The target is a DNA-binding helix-turn-helix protein from Bacillota.

Target sequence: MYFYQRIRDLREDNDLSQQKVADYPEVTRQQYQLYECGKREMPMHLFIKLADFYKVSLDYLAGRRLHRKDSHS

Starting antibody Fv, numbered sequentially along each chain: VH: QVQLVESGAEVKKPGSSVKVSCKASGGNFSRSRFSWVRQAPGRGLEWMGRFSVRIGTANYAQNFPGRVTITADKSTSTVYMELRSLTSDDTAVYYCARLDDGDYIDVWGQGTMVTVSS VL: AIRMTQSPSTLSASVGDRVTITCRASQTIKNSLAWYQQKPGKAPKLLIYDANTLQSGVPSRFSGSGSGTEFTLTISSLQPDDFATYYCQQVDDGTPSTFGQGTRLEIK

Here is the predicted structure of the unmutated complex.
């Protein structure tokens, strides 16, 4: 199970195909699949583009609250 | 290995309903997506709809307005397709199908023959 | 919905022949296209996805090509096991999926 499972959840929640999401950062569906399933580590610039696409924070997209406590409060 | 096993053949009268079951084994049922595809004798494949177990909702083909309901039972790992207001045009083999992340069908059930005769 | 049109509807060929089946989409689907093989009384079997990627276990005599609106399935040297009906399917973007009407490949 890959660290970025929220990326898959956001895509499914929005009823989007992998091709439609892949179009935004201009990668192929095949490349996008490798990132989404965790077989290839996603570059930070692509990760940022996806956060922008979905209008969510990087912390949420990365699932940081699930892995460690946030000290901001 | 994901396997899909469908319920047995059915003979129905016009105006009635049919509910076909599809038991999935293997894989992660709660995160799986499924489609139903039918095939009338001697005819081509017809997509009926898809269902996301995780989201709990379906998207249906427009040529079955209000007649199809796809549901799932997580406790039994079973997907159901109910088709209402049957006519003889609904005589077909009904396949359940599992979708991969690219929306391709990578696993098919064996098919369920539904015969509607008046 | 995106219409998928296959040609020909029926194709007669001999063992060893090279055959080509065409699938056209009513609008661009980029490479979101699958090919399935179906034998009588059996469920379809996935051959090719993403227009040109062979599914695991499918013989290399099968190949797919095309993008956008026009796609082809090619069998380079027809074998007895290849006589079947072939379907294309578009899986584009959240829209209802659709199949072509099928191409029946018969022994000559």
């Amino acid at each position: 199970m890959y660290f970025y499972q929220r990326i898959r959840d956001l895509r499914e929640d929005n009823d989007l195909s992998q091709q439609k999401v892949a179009d935004y950062p201009e990668v192929t569906r095949q490349q996008y699949q490798l990132y989404e399933c965790g077989k290839r580590e996603m570059p930070m610039h692509l990760f940022i583009k996806l956060a922008d696409f979905y209008k969510v924070s990087l912390d949420y997209l990365a699932g940081r609250r699930l892995h460690r406590k946030d000290s901001h409060s | 290995q994901v396997q899909l096993v469908e319920s047995g053949a059915e003979v129905k009268k016009p105006g009635s309903s049919v509910k076909v079951s599809c038991k999935a084994s293997g894989g992660n049922f709660s995160r799986s997506r499924f489609s139903w595809v039918r095939q009338a004798p001697g005819r081509g494949l017809e997509w009926m709809g898809r269902f996301s177990v995780r989201i709990g909702t379906a998207n249906y083909a427009q040529n079955f307005p209000g007649r199809v309901t796809i549901t799932a039972d997580k406790s039994t790992s079973t997907v159901y397709m109910e088709l209402r207001s049957l006519t003889s045009d609904d005589t077909a083999v009904y396949y359940c199908a599992r979708l991969d992340d690219g929306d391709y069908i990578d696993v098919w059930g064996q098919g369920t023959m539904v015969t509607v005769s008046s | 919905a995106i219409r998928m049109t296959q040609s020909p509807s029926t194709l007669s060929a001999s063992v060893g022949d090279r055959v080509t089946i065409t699938c056209r989409a009513s609008q661009t689907i980029k490479n979101s296209l699958a090919w399935y093989q179906q034998k009588p009384g059996k469920a379809p079997k996935l051959l090719i996805y993403d227009a040109n990627t062979l599914q695991s276990g499918v013989p290399s005599r099968f190949s797919g090509s095309g993008s956008g609106t026009e796609f082809t399935l090619t069998i380079s040297s027809l074998q007895p096991d290849d006589f079947a009906t072939y379907y294309c399917q578009q899986v584009d973007d959240g829209t209802p999926s659709t199949f072509g009407q099928g191409t029946r490949l018969e022994i000559k």

All structures and binding effects described here were computed, and none was measured.

## Step 1: VL G94->V

With VL G94->V in place, the binder was predicted to outbind the starting design. In CDR-L3, glycine had only grazed target D15 and S17, whereas valine rested against S17, which may have helped. Elsewhere, VH R33 gained a salt bridge to target E12, while VH R31 lost its bridges to D9 and E12. This variant became the incumbent.

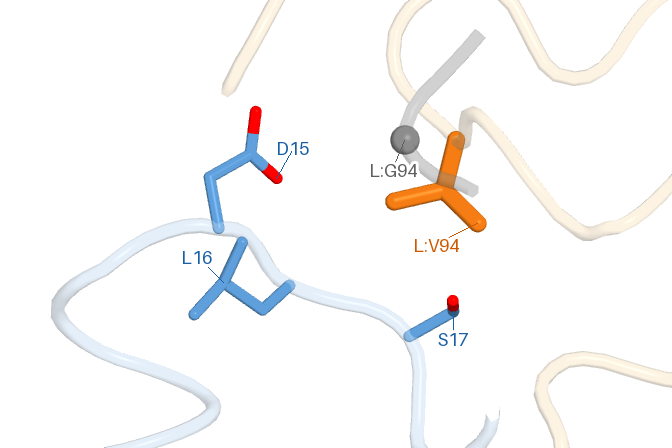
VL G94->V near target D15, L16 and S17, with the old side chain gray, the new one orange and target residues blue. Throughout, dashed lines are the polar contacts of just the one model drawn; the discussion ignores those that don't recur across predictions.

## Step 2: VH R50->V and Y104->F

When VH R50->V and Y104->F were introduced, predicted binding weakened. Valine could not replace the salt bridge from VH R50, in CDR-H2, to target D15, while VH 104 skimmed target R29 with either ring. The lost charge pair was the likelier cause, though the mutations were not separated. Neither was kept.

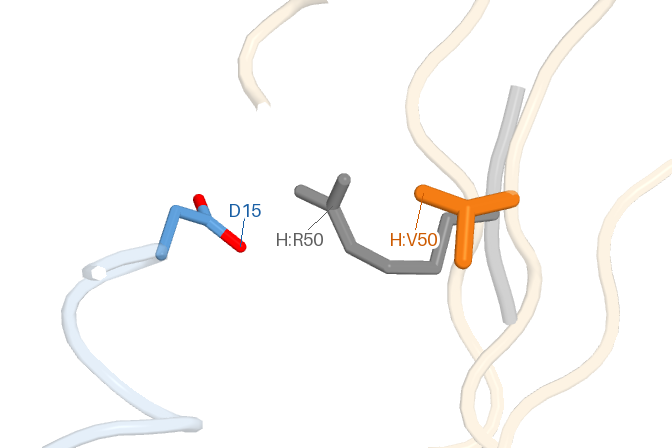
VH R50->V beside target D15.

## Step 3: VH D103->Y

The mutation VH D103->Y tightened the binder's modelled hold and was carried forward. This CDR-H3 aspartate had hardly reached target R11 and S17. In a shifted pose, tyrosine lay against the target's D15, L16 and S17 loop, hydrogen bonding to D15 and to the backbone of D15 and L16. VH R31 also regained its salt bridges. A broad ring probably covered this loop better than a short acid could.

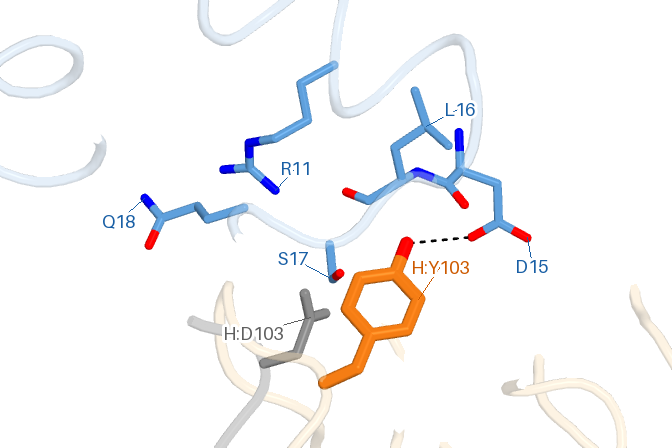
VH D103->Y among target R11, D15, L16, S17 and Q18.

## Step 4: VH N59->R and VL P96->Q

Per the model, VH N59->R with VL P96->Q probably impaired recognition, and the pair was dropped. Arginine turned a marginal contact with target D15 into a salt bridge, while VL 96 had no stable contact before or after. However, the pose moved and VH R31 lost its bridges to target D9 and E12, so the new charge pair may have cost more than it brought.

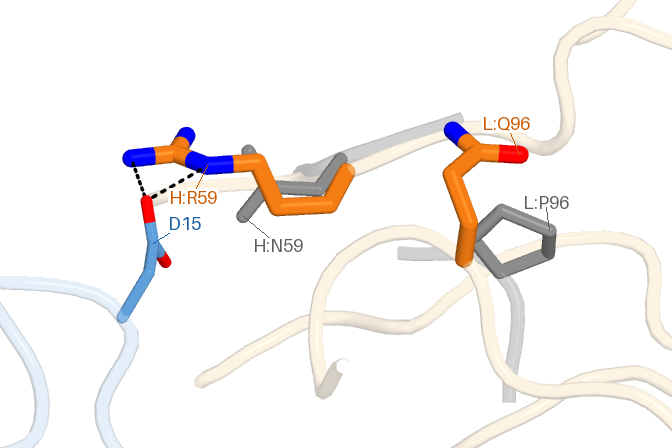
VH N59->R and VL P96->Q with target D15, the old binder laid onto the new pose.

## Step 5: VL V94->D and P96->Q

VL V94->D with P96->Q was predicted to benefit binding, and both entered the incumbent. VL V94 had by now lost steady contact with the target, and aspartate only brushed target S17 and K20. VL 96 still made no lasting contact. An acid near K20 could be favorable, but such faint contacts do not explain the gain or assign it to either mutation.

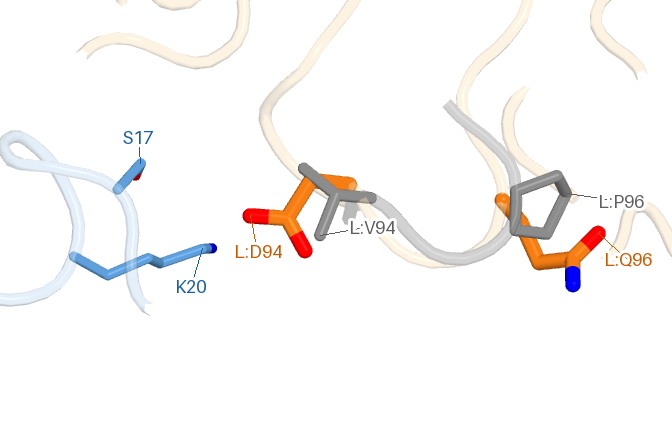
VL V94->D and P96->Q with target S17 and K20.

## Step 6: VH R54->F and G102->E

With VH R54->F and G102->E, the binder was predicted to fall far short of the incumbent, and both were discarded. VH R54, in CDR-H2, had leaned on target D9 and E12 and formed salt bridges with D9 and D13. VH G102, in CDR-H3, had sat at the edge of target S17 and R29. The variant could not be placed reliably, so lost charge pairing and crowding at VH 102 were only possible explanations.

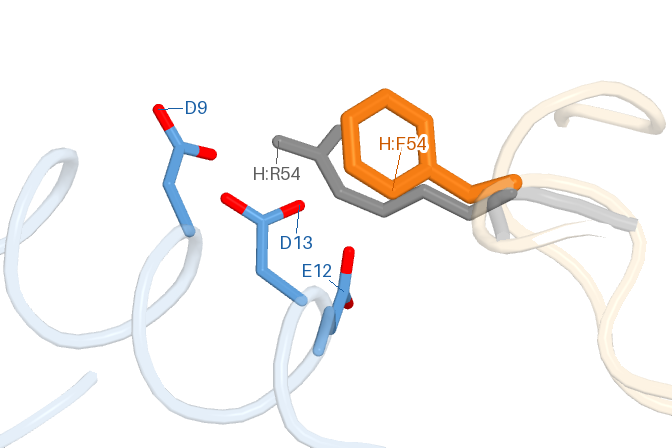
VH R54->F by target D9, E12 and D13, the variant laid onto the earlier design's pose.

## Step 7: VH Y103->F and VL Y49->T

Introducing VH Y103->F and VL Y49->T improved predicted binding, and both were kept. Phenylalanine gave up tyrosine's hydrogen bonds to target D15 and L16 but stayed against L16 and S17. VL 49, a framework position, grazed target R29 before and after. The ring thus seemed to matter more than its hydroxyl, although the contacts did not reveal which mutation helped.

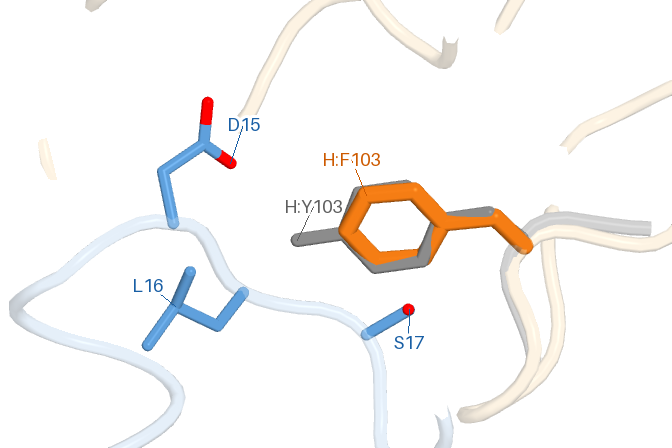
VH Y103->F against target D15, L16 and S17.

## Step 8: VH R50->L

The mutation VH R50->L greatly loosened the computed hold and was rejected. Like valine earlier, leucine lost the salt bridge to target D15 and found no stable contact. VH R33 and S52 picked up interactions with D15, apparently without compensating. This single mutation supported the inference that D15 needs a positive partner at VH 50.

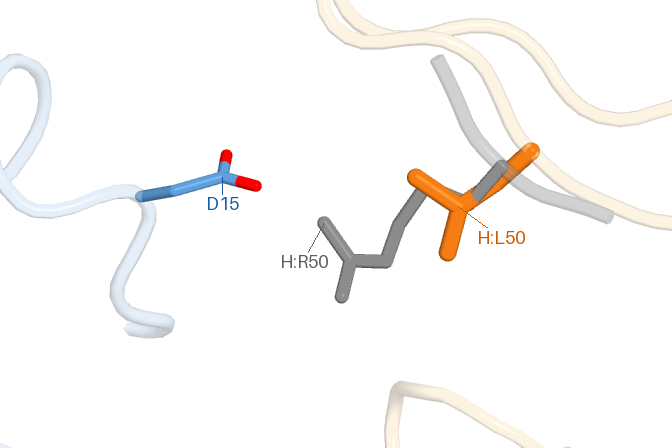
VH R50->L beside target D15.

## Step 9: VH D101->G and F103->T

Per the model, VH D101->G with F103->T probably impaired recognition severely, so the incumbent stayed. VH D101 had lain against target R11 and Q18, with a salt bridge to R11 and a backbone hydrogen bond to Q18. VH F103 had covered target L16 and S17. No trustworthy pose emerged for the variant. Shrinking both side chains plausibly stripped CDR-H3 of its grip, but their shares of the loss were unknown.

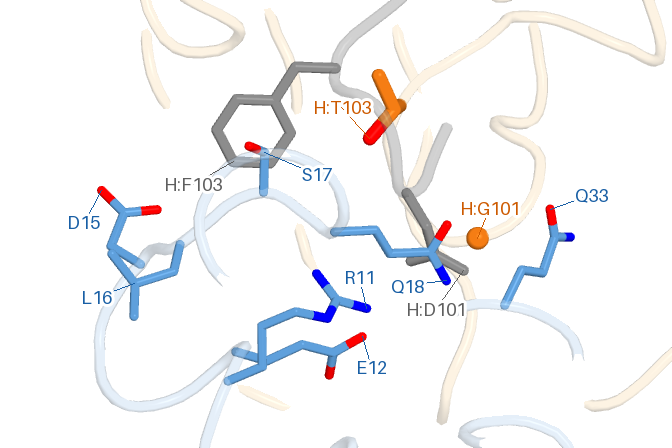
VH D101->G and F103->T with target R11, E12, D15, L16, S17, Q18 and Q33.

## Step 10: VL T53->L

VL T53->L was predicted to be roughly neutral for binding and was not adopted. In CDR-L2, threonine had just reached target Q30, and leucine settled against it. Extra nonpolar contact with this polar side chain seemed to offer little.

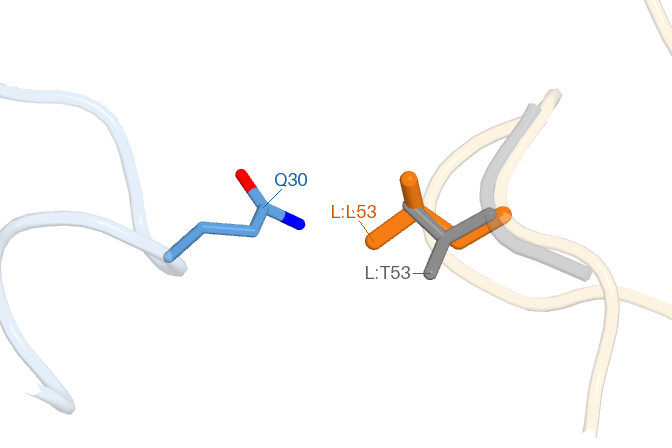
VL T53->L next to target Q30.

## Step 11: VH R54->G and VL T49->I

With VH R54->G and VL T49->I, the binder appeared in the model to underperform the incumbent, and neither was retained. Glycine gave up the packing against target D9 and E12 and the salt bridges to D9 and D13. VL 49 remained on the fringe of target R29, making the missing arginine the more plausible cause.

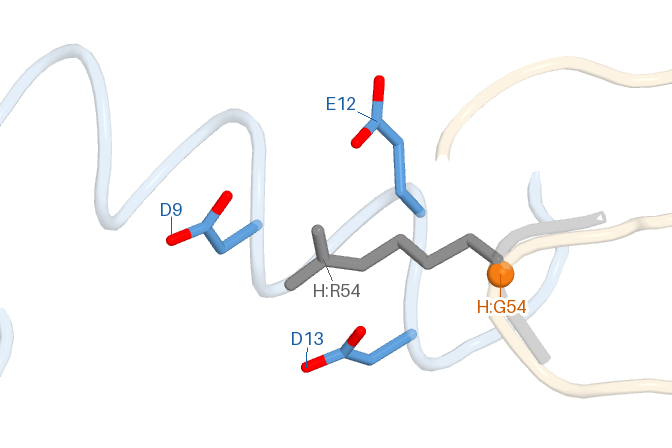
VH R54->G facing target D9, E12 and D13.

## Step 12: VH G102->S

When VH G102->S was introduced, predicted binding weakened sharply, so glycine stayed. Glycine had only skirted target S17 and R29, while serine added a hydrogen bond to R29, and VL D50 gained packing there. These contacts did not explain the loss. The loop may need glycine's small size or its unusual backbone angles, which would also fit the result with glutamate in step 6.

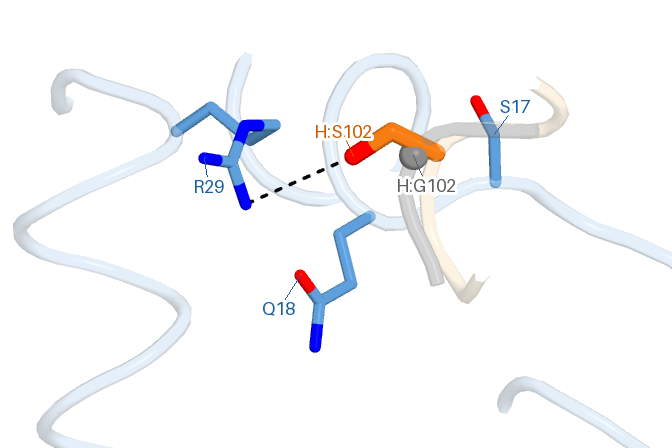
VH G102->S near target S17, Q18 and R29.

## Step 13: VH R54->W

The mutation VH R54->W loosened the modelled hold and was set aside. Tryptophan rested on target E12 and hydrogen bonded to D13, but lost arginine's salt bridges to D9 and D13. On this acidic stretch of helix, bulk and a neutral hydrogen bond donor apparently could not replace a positive charge.

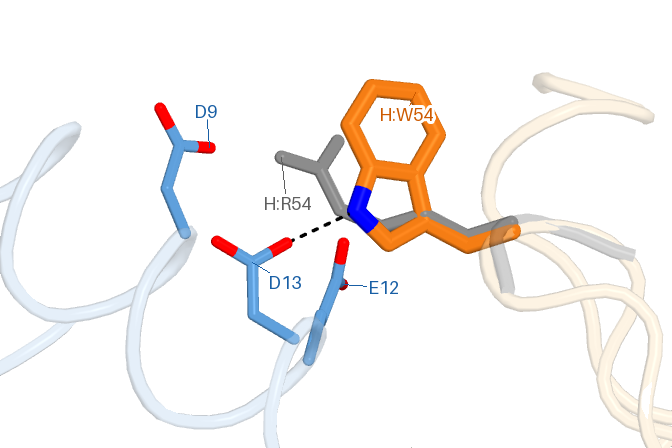
VH R54->W facing target D9, E12 and D13.

## Step 14: VH F103->M

Per the model, VH F103->M probably impaired recognition, and phenylalanine was retained. Methionine kept the contact with target S17 but lost that with L16. A flexible chain seemed to cover this loop less well than a flat ring, so hydrophobicity alone was probably not enough.

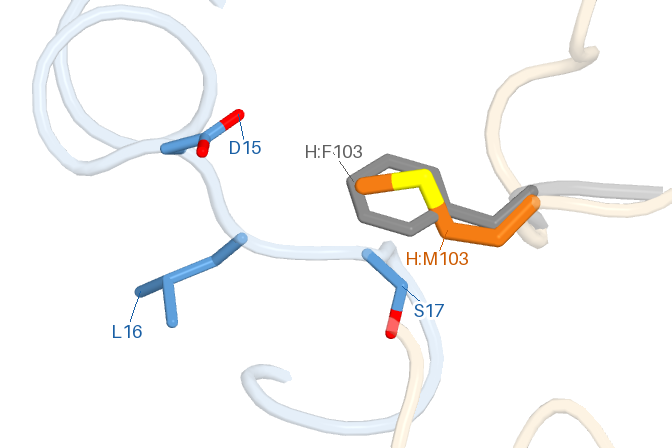
VH F103->M by target D15, L16 and S17.

## Step 15: VH I55->N

VH I55->N was likely neutral for predicted binding, and the incumbent stood. This CDR-H2 isoleucine had nestled against target D13 and D15. Asparagine kept the D15 contact and hydrogen bonded to the D13 backbone, perhaps an even trade of packing for a polar interaction.

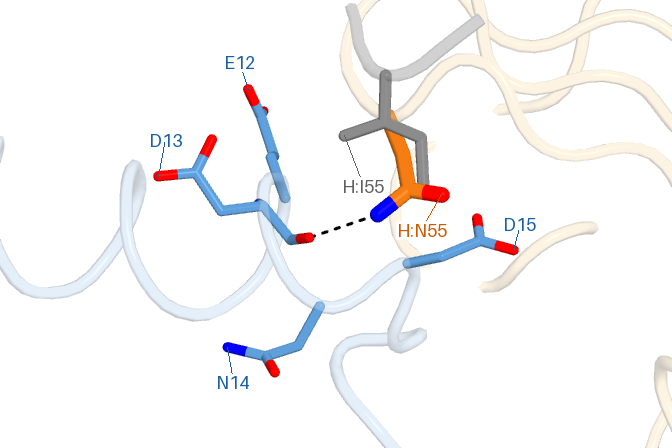
VH I55->N near target E12, D13, N14 and D15.

## Step 16: VL K30->Y

With VL K30->Y in place, the binder was predicted to underperform the incumbent, and the mutation was dropped. In CDR-L1, lysine had formed a salt bridge with target D23, despite lying near the similarly charged target K20. Tyrosine made no sustained contact. The attraction to D23 presumably outweighed any repulsion from K20.

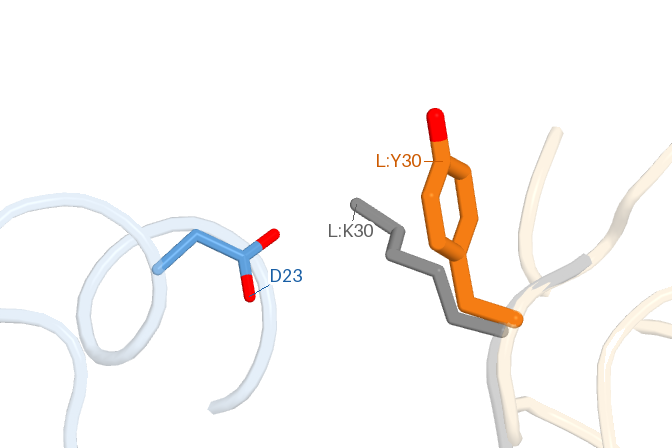
VL K30->Y beside target D23.

## Step 17: VH R31->Y and VL D50->E

When VH R31->Y and VL D50->E were introduced, predicted binding fell steeply, and neither was kept. In CDR-H1, tyrosine merely brushed target D9 and E12, where arginine had made salt bridges. In CDR-L2, glutamate preserved aspartate's bridge to target R29 and hydrogen bond to Q30, and added packing against R29. This pointed to the loss of VH R31, though a cost from the longer acid could not be excluded.

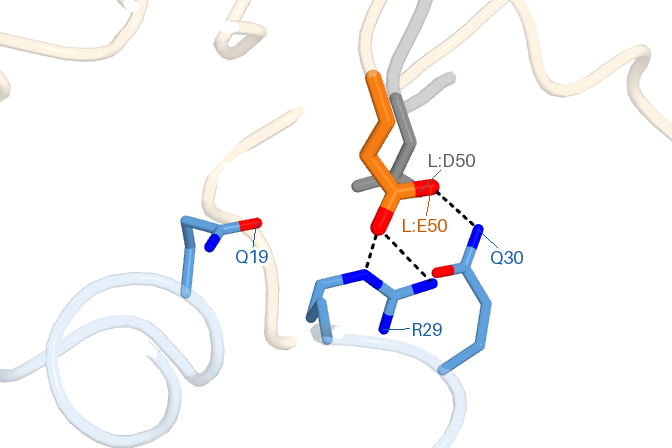
VL D50->E with target Q19, R29 and Q30.

## Step 18: VH R54->Y

The mutation VH R54->Y gave a looser computed hold and was rejected. Tyrosine lay against target E12 but lost the salt bridges to D9 and D13. New bridges from VH R33 to target D15 and from VH D101 to target R8 did not appear to compensate. Every replacement tried at VH 54 was uncharged and came in a design that fared worse, suggesting that the charge mattered.

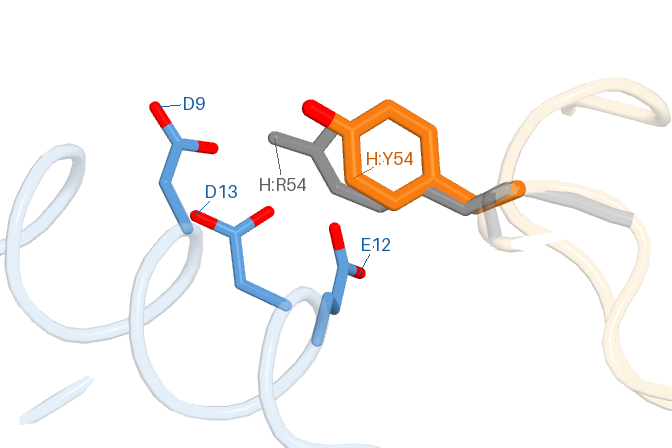
VH R54->Y facing target D9, E12 and D13.

## The final design

The best design was the incumbent from step 7, carrying VH D103->F and VL Y49->T, G94->D and P96->Q. It was predicted to bind far better than the starting design, with a confidently modelled interface.

Final sequence: VH: QVQLVESGAEVKKPGSSVKVSCKASGGNFSRSRFSWVRQAPGRGLEWMGRFSVRIGTANYAQNFPGRVTITADKSTSTVYMELRSLTSDDTAVYYCARLDDGFYIDVWGQGTMVTVSS VL: AIRMTQSPSTLSASVGDRVTITCRASQTIKNSLAWYQQKPGKAPKLLITDANTLQSGVPSRFSGSGSGTEFTLTISSLQPDDFATYYCQQVDDDTQSTFGQGTRLEIK

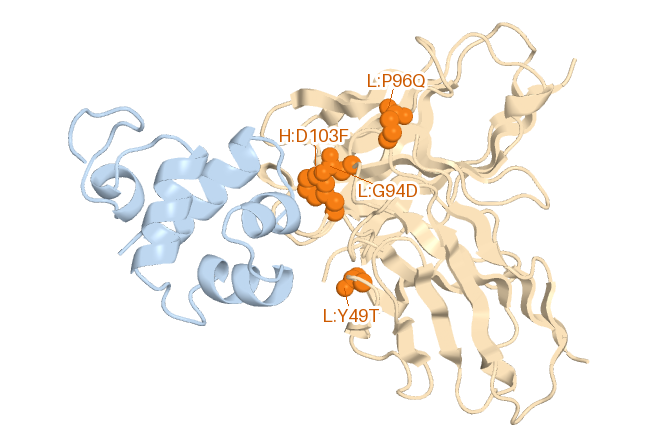
The whole final complex, with the target pale blue, the binder pale orange and side chains that differ from the start as orange spheres.

## What this target wants

The predictions favored positive side chains facing the target's acids: VH R31, R33 and R54 against D9, E12 and D13, VH R50 against D15, and VL K30 against D23. Binder acids met the target's bases, with VH D101 at R11, VL D50 at R29 and VL D92 at K20. Of these pairings, VH R50, VH R54 and VL K30 were supported by single mutations, while the rest relied on paired mutations or modelled contacts alone.

In CDR-H3, the predictions favored an aromatic ring at VH 103 over target L16 and S17, with glycine beside it at VH 102. VH 55 and VL 53 each tolerated the substitution tried. They disfavored swapping the interface's positive side chains for neutral ones, replacing the VH 103 ring with a flexible chain, and adding a side chain at VH 102, even one that made a new hydrogen bond.